Engineer: The target is a ProQ/FinO domain-containing protein from Thalassospira.

Target sequence: MTGTEVKVSDKRKFSSNLWSAERKILARAFELKAAQELQSLLREKIAVLPETSSDQIKPFQIGAHDLFRVSALATTSLADLKVALRRYTSATGYQMAIGLDESVRYRLDGSVDAPVSEDNREHARTIVKRRFAKMRQSQAGAKDTPVRERTNSGT

Starting minibinder: MSEERRQELLRIVEEARKNRTPAELEILDMMEEIIRQAGSPAEAKLGLMMNIIDLEELMGVSRRRYAPVFAAYSALLRLAEEMEEAEQ

Folding the sequences together gives this model.
Amino acid sequence: MTGTEVKVSDKRKFSSNLWSAERKILARAFELKAAQELQSLLREKIAVLPETSSDQIKPFQIGAHDLFRVSALATTSLADLKVALRRYTSATGYQMAIGLDESVRYRLDGSVDAPVSEDNREHARTIVKRRFAKMRQSQAGAKDTPVRERTNSGT
Amino acid sequence: MSEERRQELLRIVEEARKNRTPAELEILDMMEEIIRQAGSPAEAKLGLMMNIIDLEELMGVSRRRYAPVFAAYSALLRLAEEMEEAEQ
Repeated sequence: MTGTEVKVSDKRKFSSNLWSAERKILARAFELKAAQELQSLLREKIAVLPETSSDQIKPFQIGAHDLFRVSALATTSLADLKVALRRYTSATGYQMAIGLDESVRYRLDGSVDAPVSEDNREHARTIVKRRFAKMRQSQAGAKDTPVRERTNSGT
Repeated sequence: MSEERRQELLRIVEEARKNRTPAELEILDMMEEIIRQAGSPAEAKLGLMMNIIDLEELMGVSRRRYAPVFAAYSALLRLAEEMEEAEQ
């Protein structure tokens, strides 16, 4: 018994609440690429955006989209900026960061601004859960046959 | 996550690299990074799910056009899930 690794405690760690306040959502390749693309449209470095895989995803303060518009390069079209912002904020990691218990929003300088509202947390959680369910359904139904069988022609 | 388990996952990525386009290799590089950064099979599974969801939902990466990449992804998820279950 002594010196034997305790498997039960490891499993308890892995079964924790998905939305636990202690969970850190680190930027992954998709978010880093989306953040880099967004940053390339702006005149200055925006501290709230992640730069490495060690950086947490930080939800933006309310009204941040207008601040990004003010920081855009003269050559940046509003359409390109809007697309880049939507790509980053729609990322599943961003939505998970919104949905965490006790989640907060950050000013563009990286400082804490205010708590995420519970309504916004629930909305983000719904988005994430729907995406996971859709992905699981796609994996299970890789055959193309079920699509043809779904018609209700006889009812 | 043990180094042995990490190497099992990475072997799937390495085998999937054969005869891939640069765009496919970029996605496989993302999968490799997720596996290298994960502290557990559960974290690897979550990261892989988040990444491919975003590629498909937000960037229009087609399962049909990128079938070999999605096959690798499916194999990774199955193995990571088996590893996670073995820890229960």

Analyst: All structures and binding outcomes here are computed predictions, not measurements.

Engineer: The first variant is M49->F + D54->I, in binder helix 3. M49 rests against target F132 and M135. D54 touches target F30 and A91, hydrogen-bonds to T92 and forms a salt bridge with R131, while lying near the like-charged E31. What does the pair do to the strength of the complex?

Analyst: It is predicted to weaken it greatly, so the starting design remains the parent sequence. No reliable pose emerges. Isoleucine cannot make aspartate's polar bonds, which is a plausible cause, but the substitution at 49 may contribute.

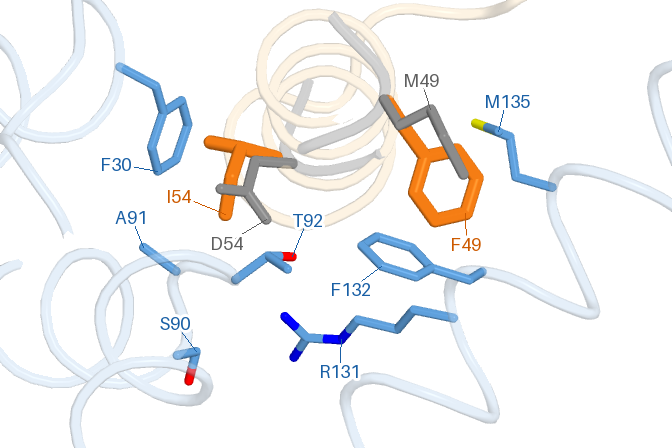
D54->I + M49->F is laid onto the earlier pose, with old side chains gray, new ones orange and target residues, including T92, R131 and F132, blue. Here and below, any dashes link polar atoms that lie close in one sampled model; the text follows the consensus of the predictions, so the two can differ.

Engineer: Next is I34->D + L46->F. Binder I34, in helix 2, only grazes target R28, while L46, in helix 3, contacts target L18, M96 and F132. Is this a gain or a loss for binding?

Analyst: A predicted gain, and both substitutions enter the parent sequence. F46 lies against target R28, M96 and F132, while D34 just brushes R28 and A29. Binder E26 and M30 gain packing with target K33, and Q37 with target S53, though binder S74 loses its hydrogen bond to Q139. The aromatic ring or a better seated helix 2 could be responsible.

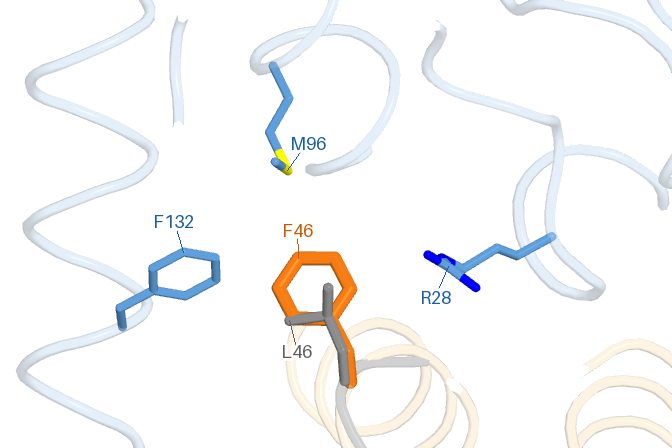
L46->F is shown beside target R28, M96 and F132, with the old binder laid onto the new pose.

Engineer: F46->N + L58->E replaces that ring and a helix 3 leucine touching target F30 and S90. Would one expect it to bind less well than the parent sequence?

Analyst: Yes, far weaker binding is expected. N46 retains only a slight touch on target R28. E58 still meets target F30 and S90 and adds a salt bridge to R131, which apparently cannot make up for removing two hydrophobic side chains.

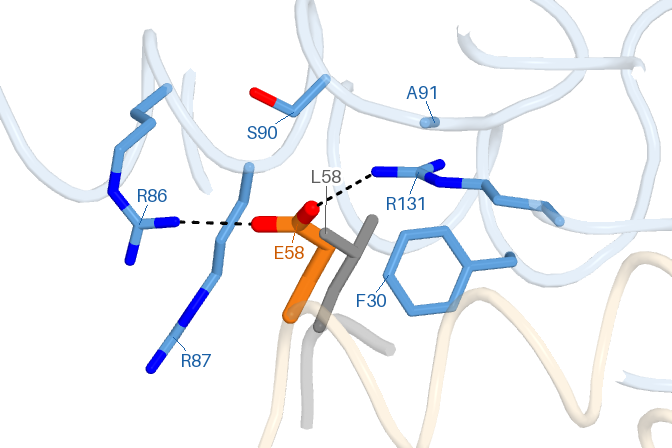
L58->E is shown among target F30, S90 and R131.

Engineer: In M30->H + D54->N, binder M30 in helix 2 starts against target A29 and K33, and D54 is bonded to target T92 and R131. Explain whether the variant gains or loses affinity.

Analyst: It loses a great deal of predicted affinity. The pose shifts, and N54 gives up target T92 and R131, hydrogen-bonding to E31 instead. H30 keeps only target A29, and binder E26 loses its salt bridge to K33. Asparagine is close to aspartate in shape, so the charge may matter, although H30 confounds that reading.

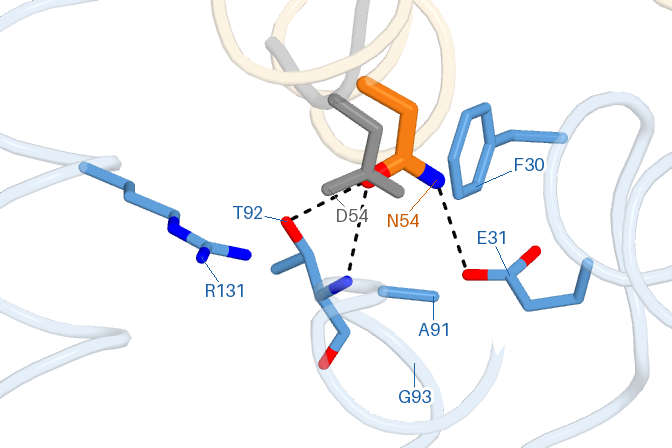
D54->N is shown with target F30, E31, T92 and R131.

Engineer: Binder M50, in helix 3, reaches target R28, T92, M96 and F132. Is binding diminished in the M50->A variant?

Analyst: Yes, it is predicted to be diminished, so methionine stays. A50 reaches only target T92. A methyl group probably leaves empty the space that the long, flexible methionine fills beside target M96 and F132.

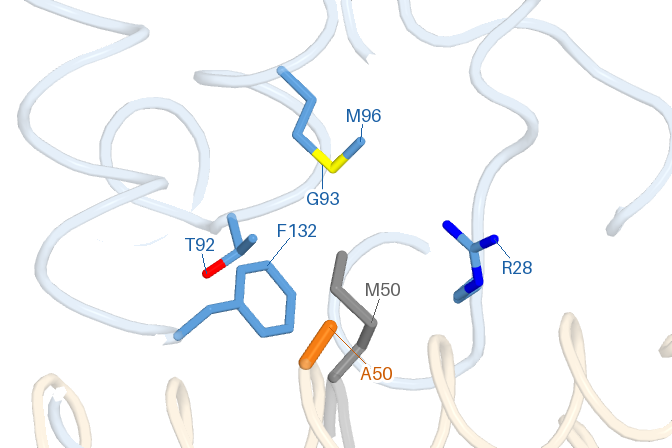
M50->A is shown with target R28, T92, M96 and F132.

Engineer: L58->H changes only the binder leucine that sits against target F30 and S90. What does it do to the strength of the complex?

Analyst: It weakens the modelled complex sharply. H58 still touches target F30 and makes a hydrogen bond to the S90 backbone, but neighbouring binder E57 loses its packing with R131. A polar ring seems a poor replacement for leucine here, even with the added bond.

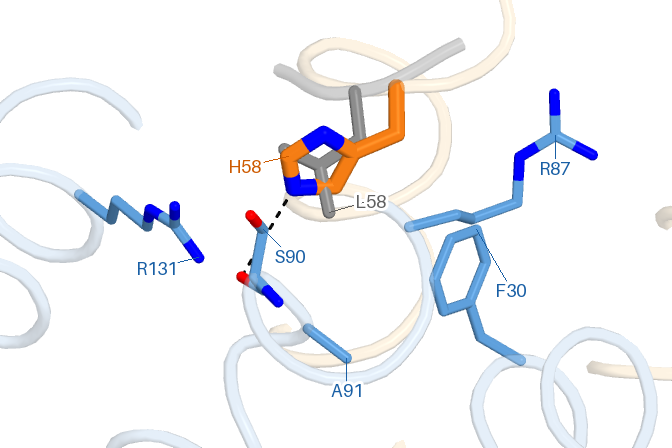
L58->H is shown beside target F30, S90 and R131.

Engineer: Consider I53->K + R63->S. Binder I53, in helix 3, nestles against target R131, F132 and M135, and loop residue R63 skims target M135 and S138. Is it a gain or a loss, in your view?

Analyst: Seemingly a large loss in predicted binding. K53 touches target R131, K134 and M135 but leaves F132, and S63 has no lasting contact. Putting a positive charge beside two basic target residues is a likely cost, though the substitutions are not separated.

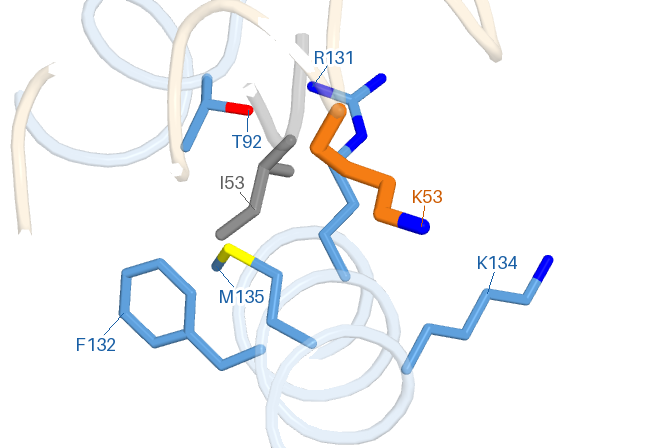
I53->K is shown among target R131, F132, K134 and M135.

Engineer: D54->V + L55->V replaces the binder aspartate bonded to target T92 and R131, and its helix 3 neighbour, which leans on target F30. Would one anticipate weaker binding?

Analyst: Yes, much weaker binding is predicted. There is no trustworthy pose from which to read contacts. Valine lacks the carboxylate, and adjacent beta-branched residues may also destabilize the helix.

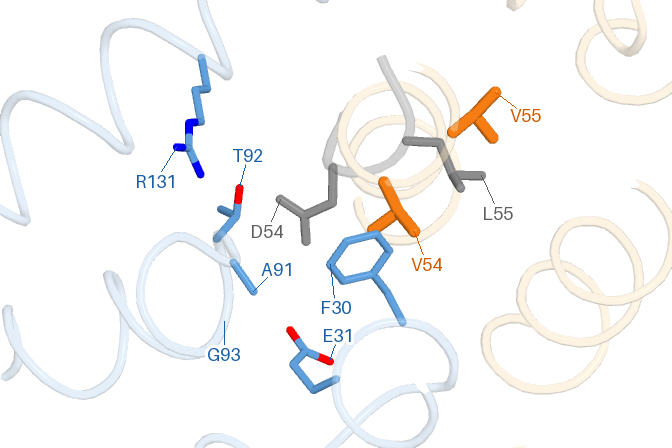
D54->V + L55->V is laid onto the earlier pose near target F30, T92 and R131.

Engineer: L58->F puts an aromatic ring where the binder's leucine meets target F30 and S90. Explain whether it gains or loses affinity against the parent sequence.

Analyst: Its computed affinity falls steeply. F58 touches target F30, S90 and R131, but the pose shifts, and binder L55 comes away from F30. Together with the histidine result, this suggests that the site needs leucine's size and shape, and that hydrophobicity alone is insufficient.

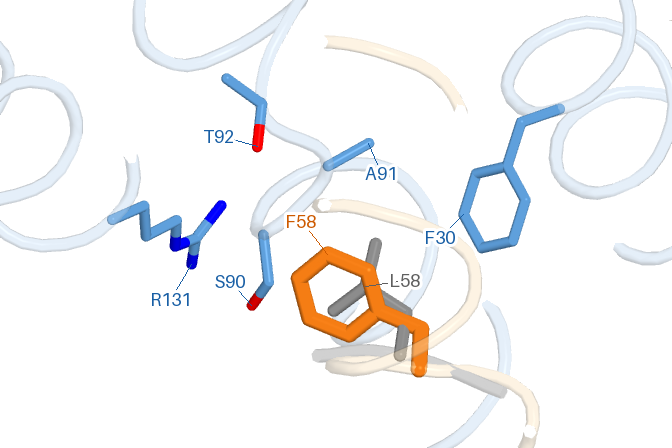
L58->F is shown with target F30, S90 and R131, with the old binder laid onto the new pose.

Engineer: Binder N51, in helix 3, hydrogen-bonds to the backbone of target F30. Is binding diminished with N51->L?

Analyst: No, predicted binding is greatly enhanced, and L51 joins the parent sequence. It trades the hydrogen bond for packing against target F30, which binder L55, L58 and M59 also contact. Leucine probably extends the nonpolar cover around that residue, whereas asparagine's bond may scarcely repay the cost of shedding water.

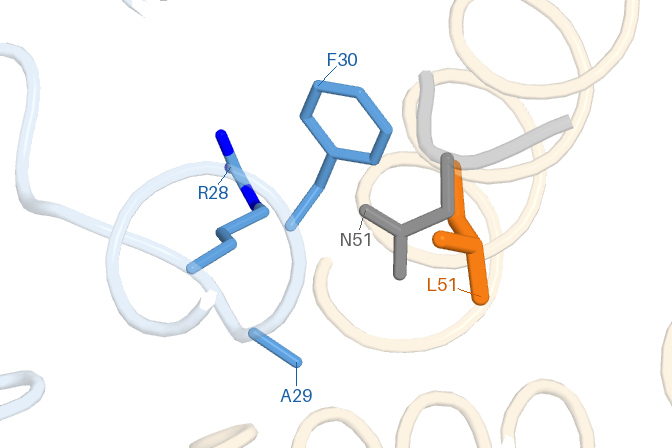
N51->L is shown beside target R28, A29 and F30.

Engineer: Binder E33, in helix 2, lies against target A29. What does E33->S do to the strength of the complex?

Analyst: Nothing notable in the prediction, and the parent sequence keeps E33. The shorter serine only grazes target A29, suggesting that this contact contributes little.

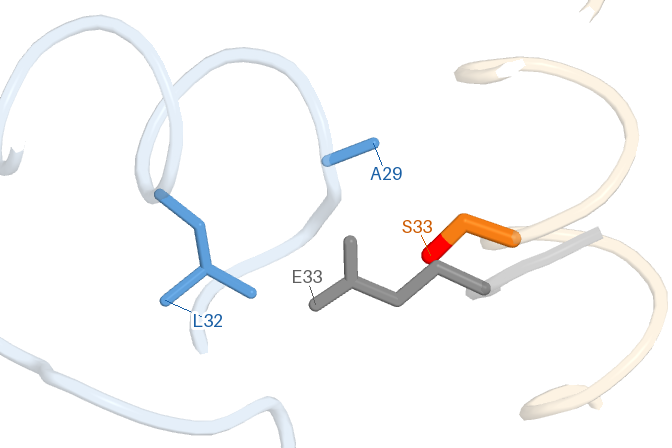
E33->S is shown near target A29 and L32.

Engineer: F46->L + A80->L restores leucine where the binder's ring meets target R28, M96 and F132, and changes a helix 4 alanine with no stable target contact. Is that a gain or a loss?

Analyst: Seemingly neither; predicted binding is a wash, and neither is kept. L46 contacts only target F132, and L80 makes no lasting contact. The ring appears dispensable in this setting, which cautions against crediting it alone for the earlier gain alongside D34.

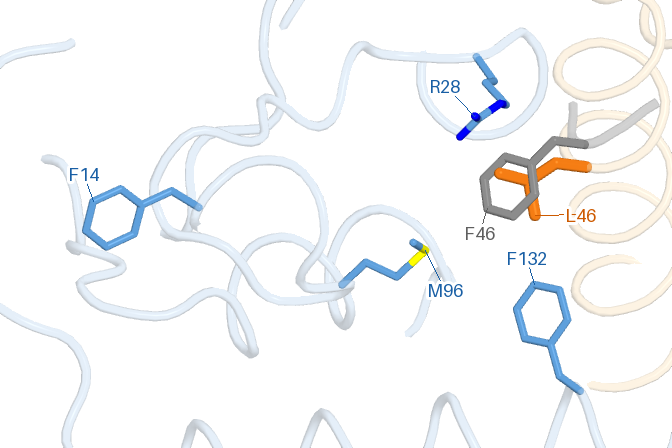
F46->L is shown with target R28, M96 and F132.

Engineer: In A42->Y + D54->W, binder A42 in helix 3 has no steady partner, while D54 holds target T92 and R131. Would one expect this variant to bind less well?

Analyst: Yes, far weaker binding is expected, and no dependable pose is found. Tryptophan is probably too bulky for the aspartate's site and cannot supply its charge, though an effect of Y42 cannot be excluded.

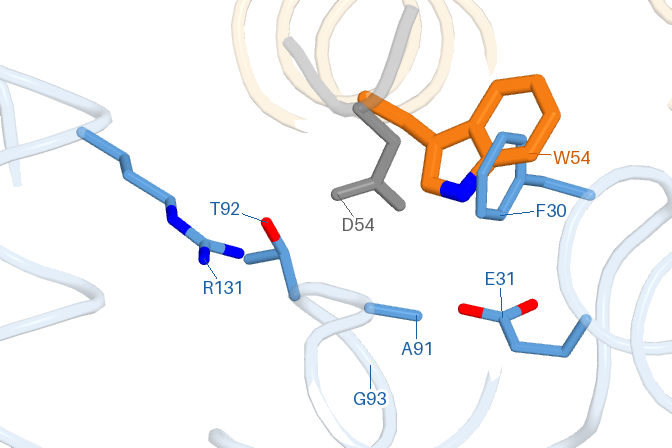
D54->W is laid onto the earlier pose beside target F30, T92 and R131.

Engineer: Binder E26, in helix 2, forms a salt bridge with target K33 but sits near the like-charged E37. Explain whether E26->Y gains or loses affinity.

Analyst: Neither; modelled affinity is conserved, and E26 stays. Y26 rests against target K33 and hydrogen-bonds to E37. The new bond and the relief of repulsion may offset the lost salt bridge.

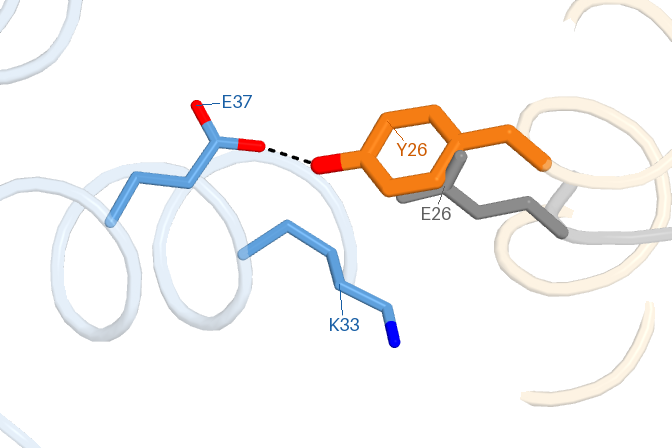
E26->Y is shown with target K33 and E37.

Engineer: Now take D34->W + Q88->W. In the current parent sequence, binder D34 touches target A29 and hydrogen-bonds to its backbone, while the binder's terminal Q88 has no stable contact. Is binding diminished?

Analyst: Yes, predicted binding is diminished. W34 lies against target R28 and lacks the bond to A29, while binder E33 and Q37 lose their packing with target A29 and S53, respectively. The large ring may unsettle helix 2, although W88 could also play a part.

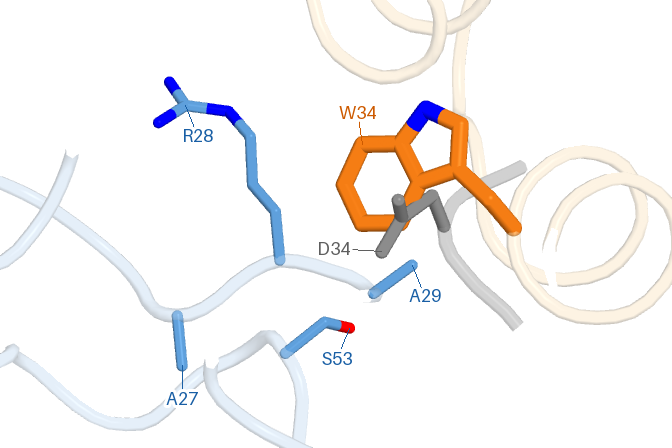
D34->W is shown among target R28, A29 and S53.

Engineer: D54->E + L58->E lengthens the binder acid bonded to target T92 and R131, and puts a charge where leucine meets target F30 and S90. What does this do to the complex?

Analyst: It is predicted to weaken it greatly. In a shifted pose, E54 keeps the hydrogen bonds to target T92 but pairs with R28 instead of R131. E58 bridges to target R86 and R131 and leaves F30. Binder M49 and M50 also lose target F132 and M96, respectively. The new salt bridges seem to come at the expense of more valuable nonpolar packing.

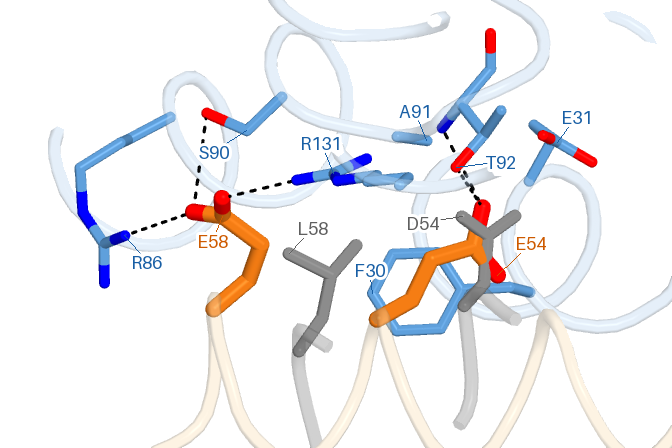
D54->E + L58->E is shown with target F30, R86, T92 and R131.

Engineer: Binder M59, in the loop after helix 3, touches target F30 and R87. Is M59->V a gain or a loss for binding?

Analyst: The prediction is a wash, so the parent sequence is unchanged. V59 keeps target F30 and lets go of R87, implying that a smaller nonpolar side chain is enough here.

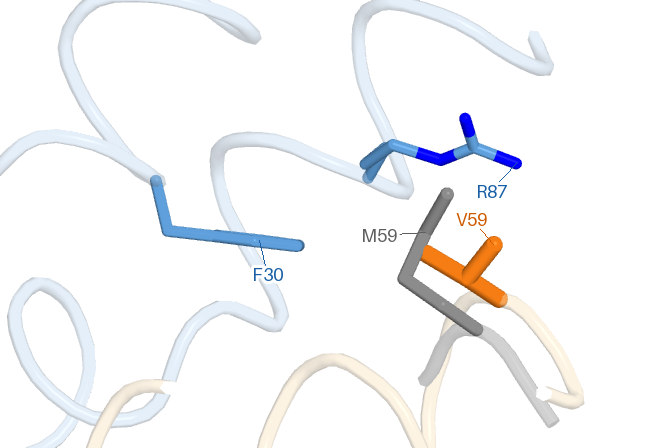
M59->V is shown beside target F30 and R87.

Engineer: Binder E84, in helix 4, makes no sustained contact with the target. Would one anticipate weaker binding from E84->W?

Analyst: No, comparable binding is predicted, and it is not carried forward. The pose shifts, W84 meets target D10 and R12, and binder E81 forms a salt bridge with R12. However, binder K45 approaches that same positive charge and F46 loses target R28, so the changes may cancel.

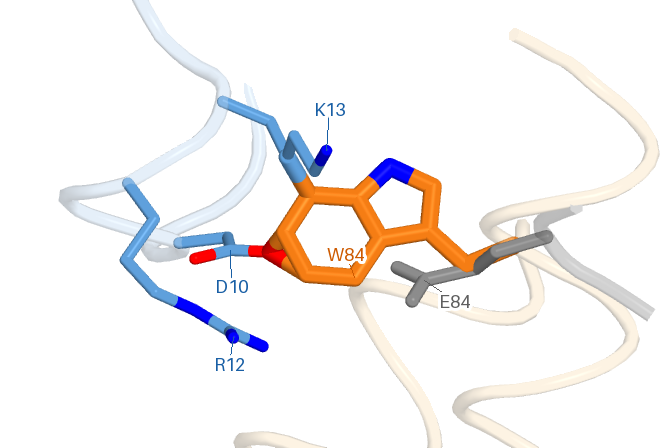
E84->W is shown near target D10, R12 and K13, with the old binder laid onto the new pose.

Engineer: Which design is best overall?

Analyst: The one carrying I34->D + L46->F + N51->L. It is predicted to bind far better than the start, with a confidently modelled interface.

Final sequence: MSEERRQELLRIVEEARKNRTPAELEILDMMEEDIRQAGSPAEAKFGLMMLIIDLEELMGVSRRRYAPVFAAYSALLRLAEEMEEAEQ

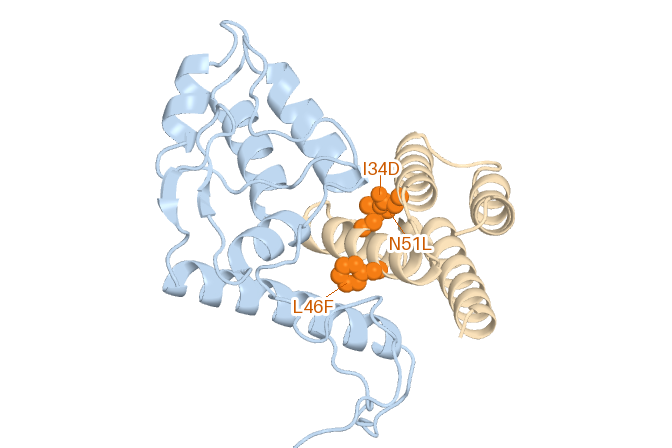
The whole final complex is shown with the target pale blue, the binder pale orange and the side chains that differ from the start as orange spheres.

Engineer: What does this target want from a binder?

Analyst: The predictions favor an interface carried by binder helix 3 across two nonpolar patches. Target F30 is surrounded by binder L51, L55, L58 and the loop's M59, with the clearest evidence for leucine at 51 and 58. Target M96, F132 and M135 are covered by binder F46, M49, M50, I52 and I53. Position 50 prefers methionine's reach to alanine, while 46 appears to accept phenylalanine or leucine.

Between the patches, the predictions favor aspartate at binder 54, bonded to target T92 and R131. Every variant replacing it fares far worse, although each carries a second substitution. Binder positions 26, 33, 59 and 84 tolerate the replacements tried without benefiting from them.

The predictions argue against rings at binder 58 and, less certainly, against an acid at 58, a positive charge at 53 or great bulk at 34. They also disfavor adding hydrogen bonds or salt bridges at the expense of well-fitted nonpolar contacts.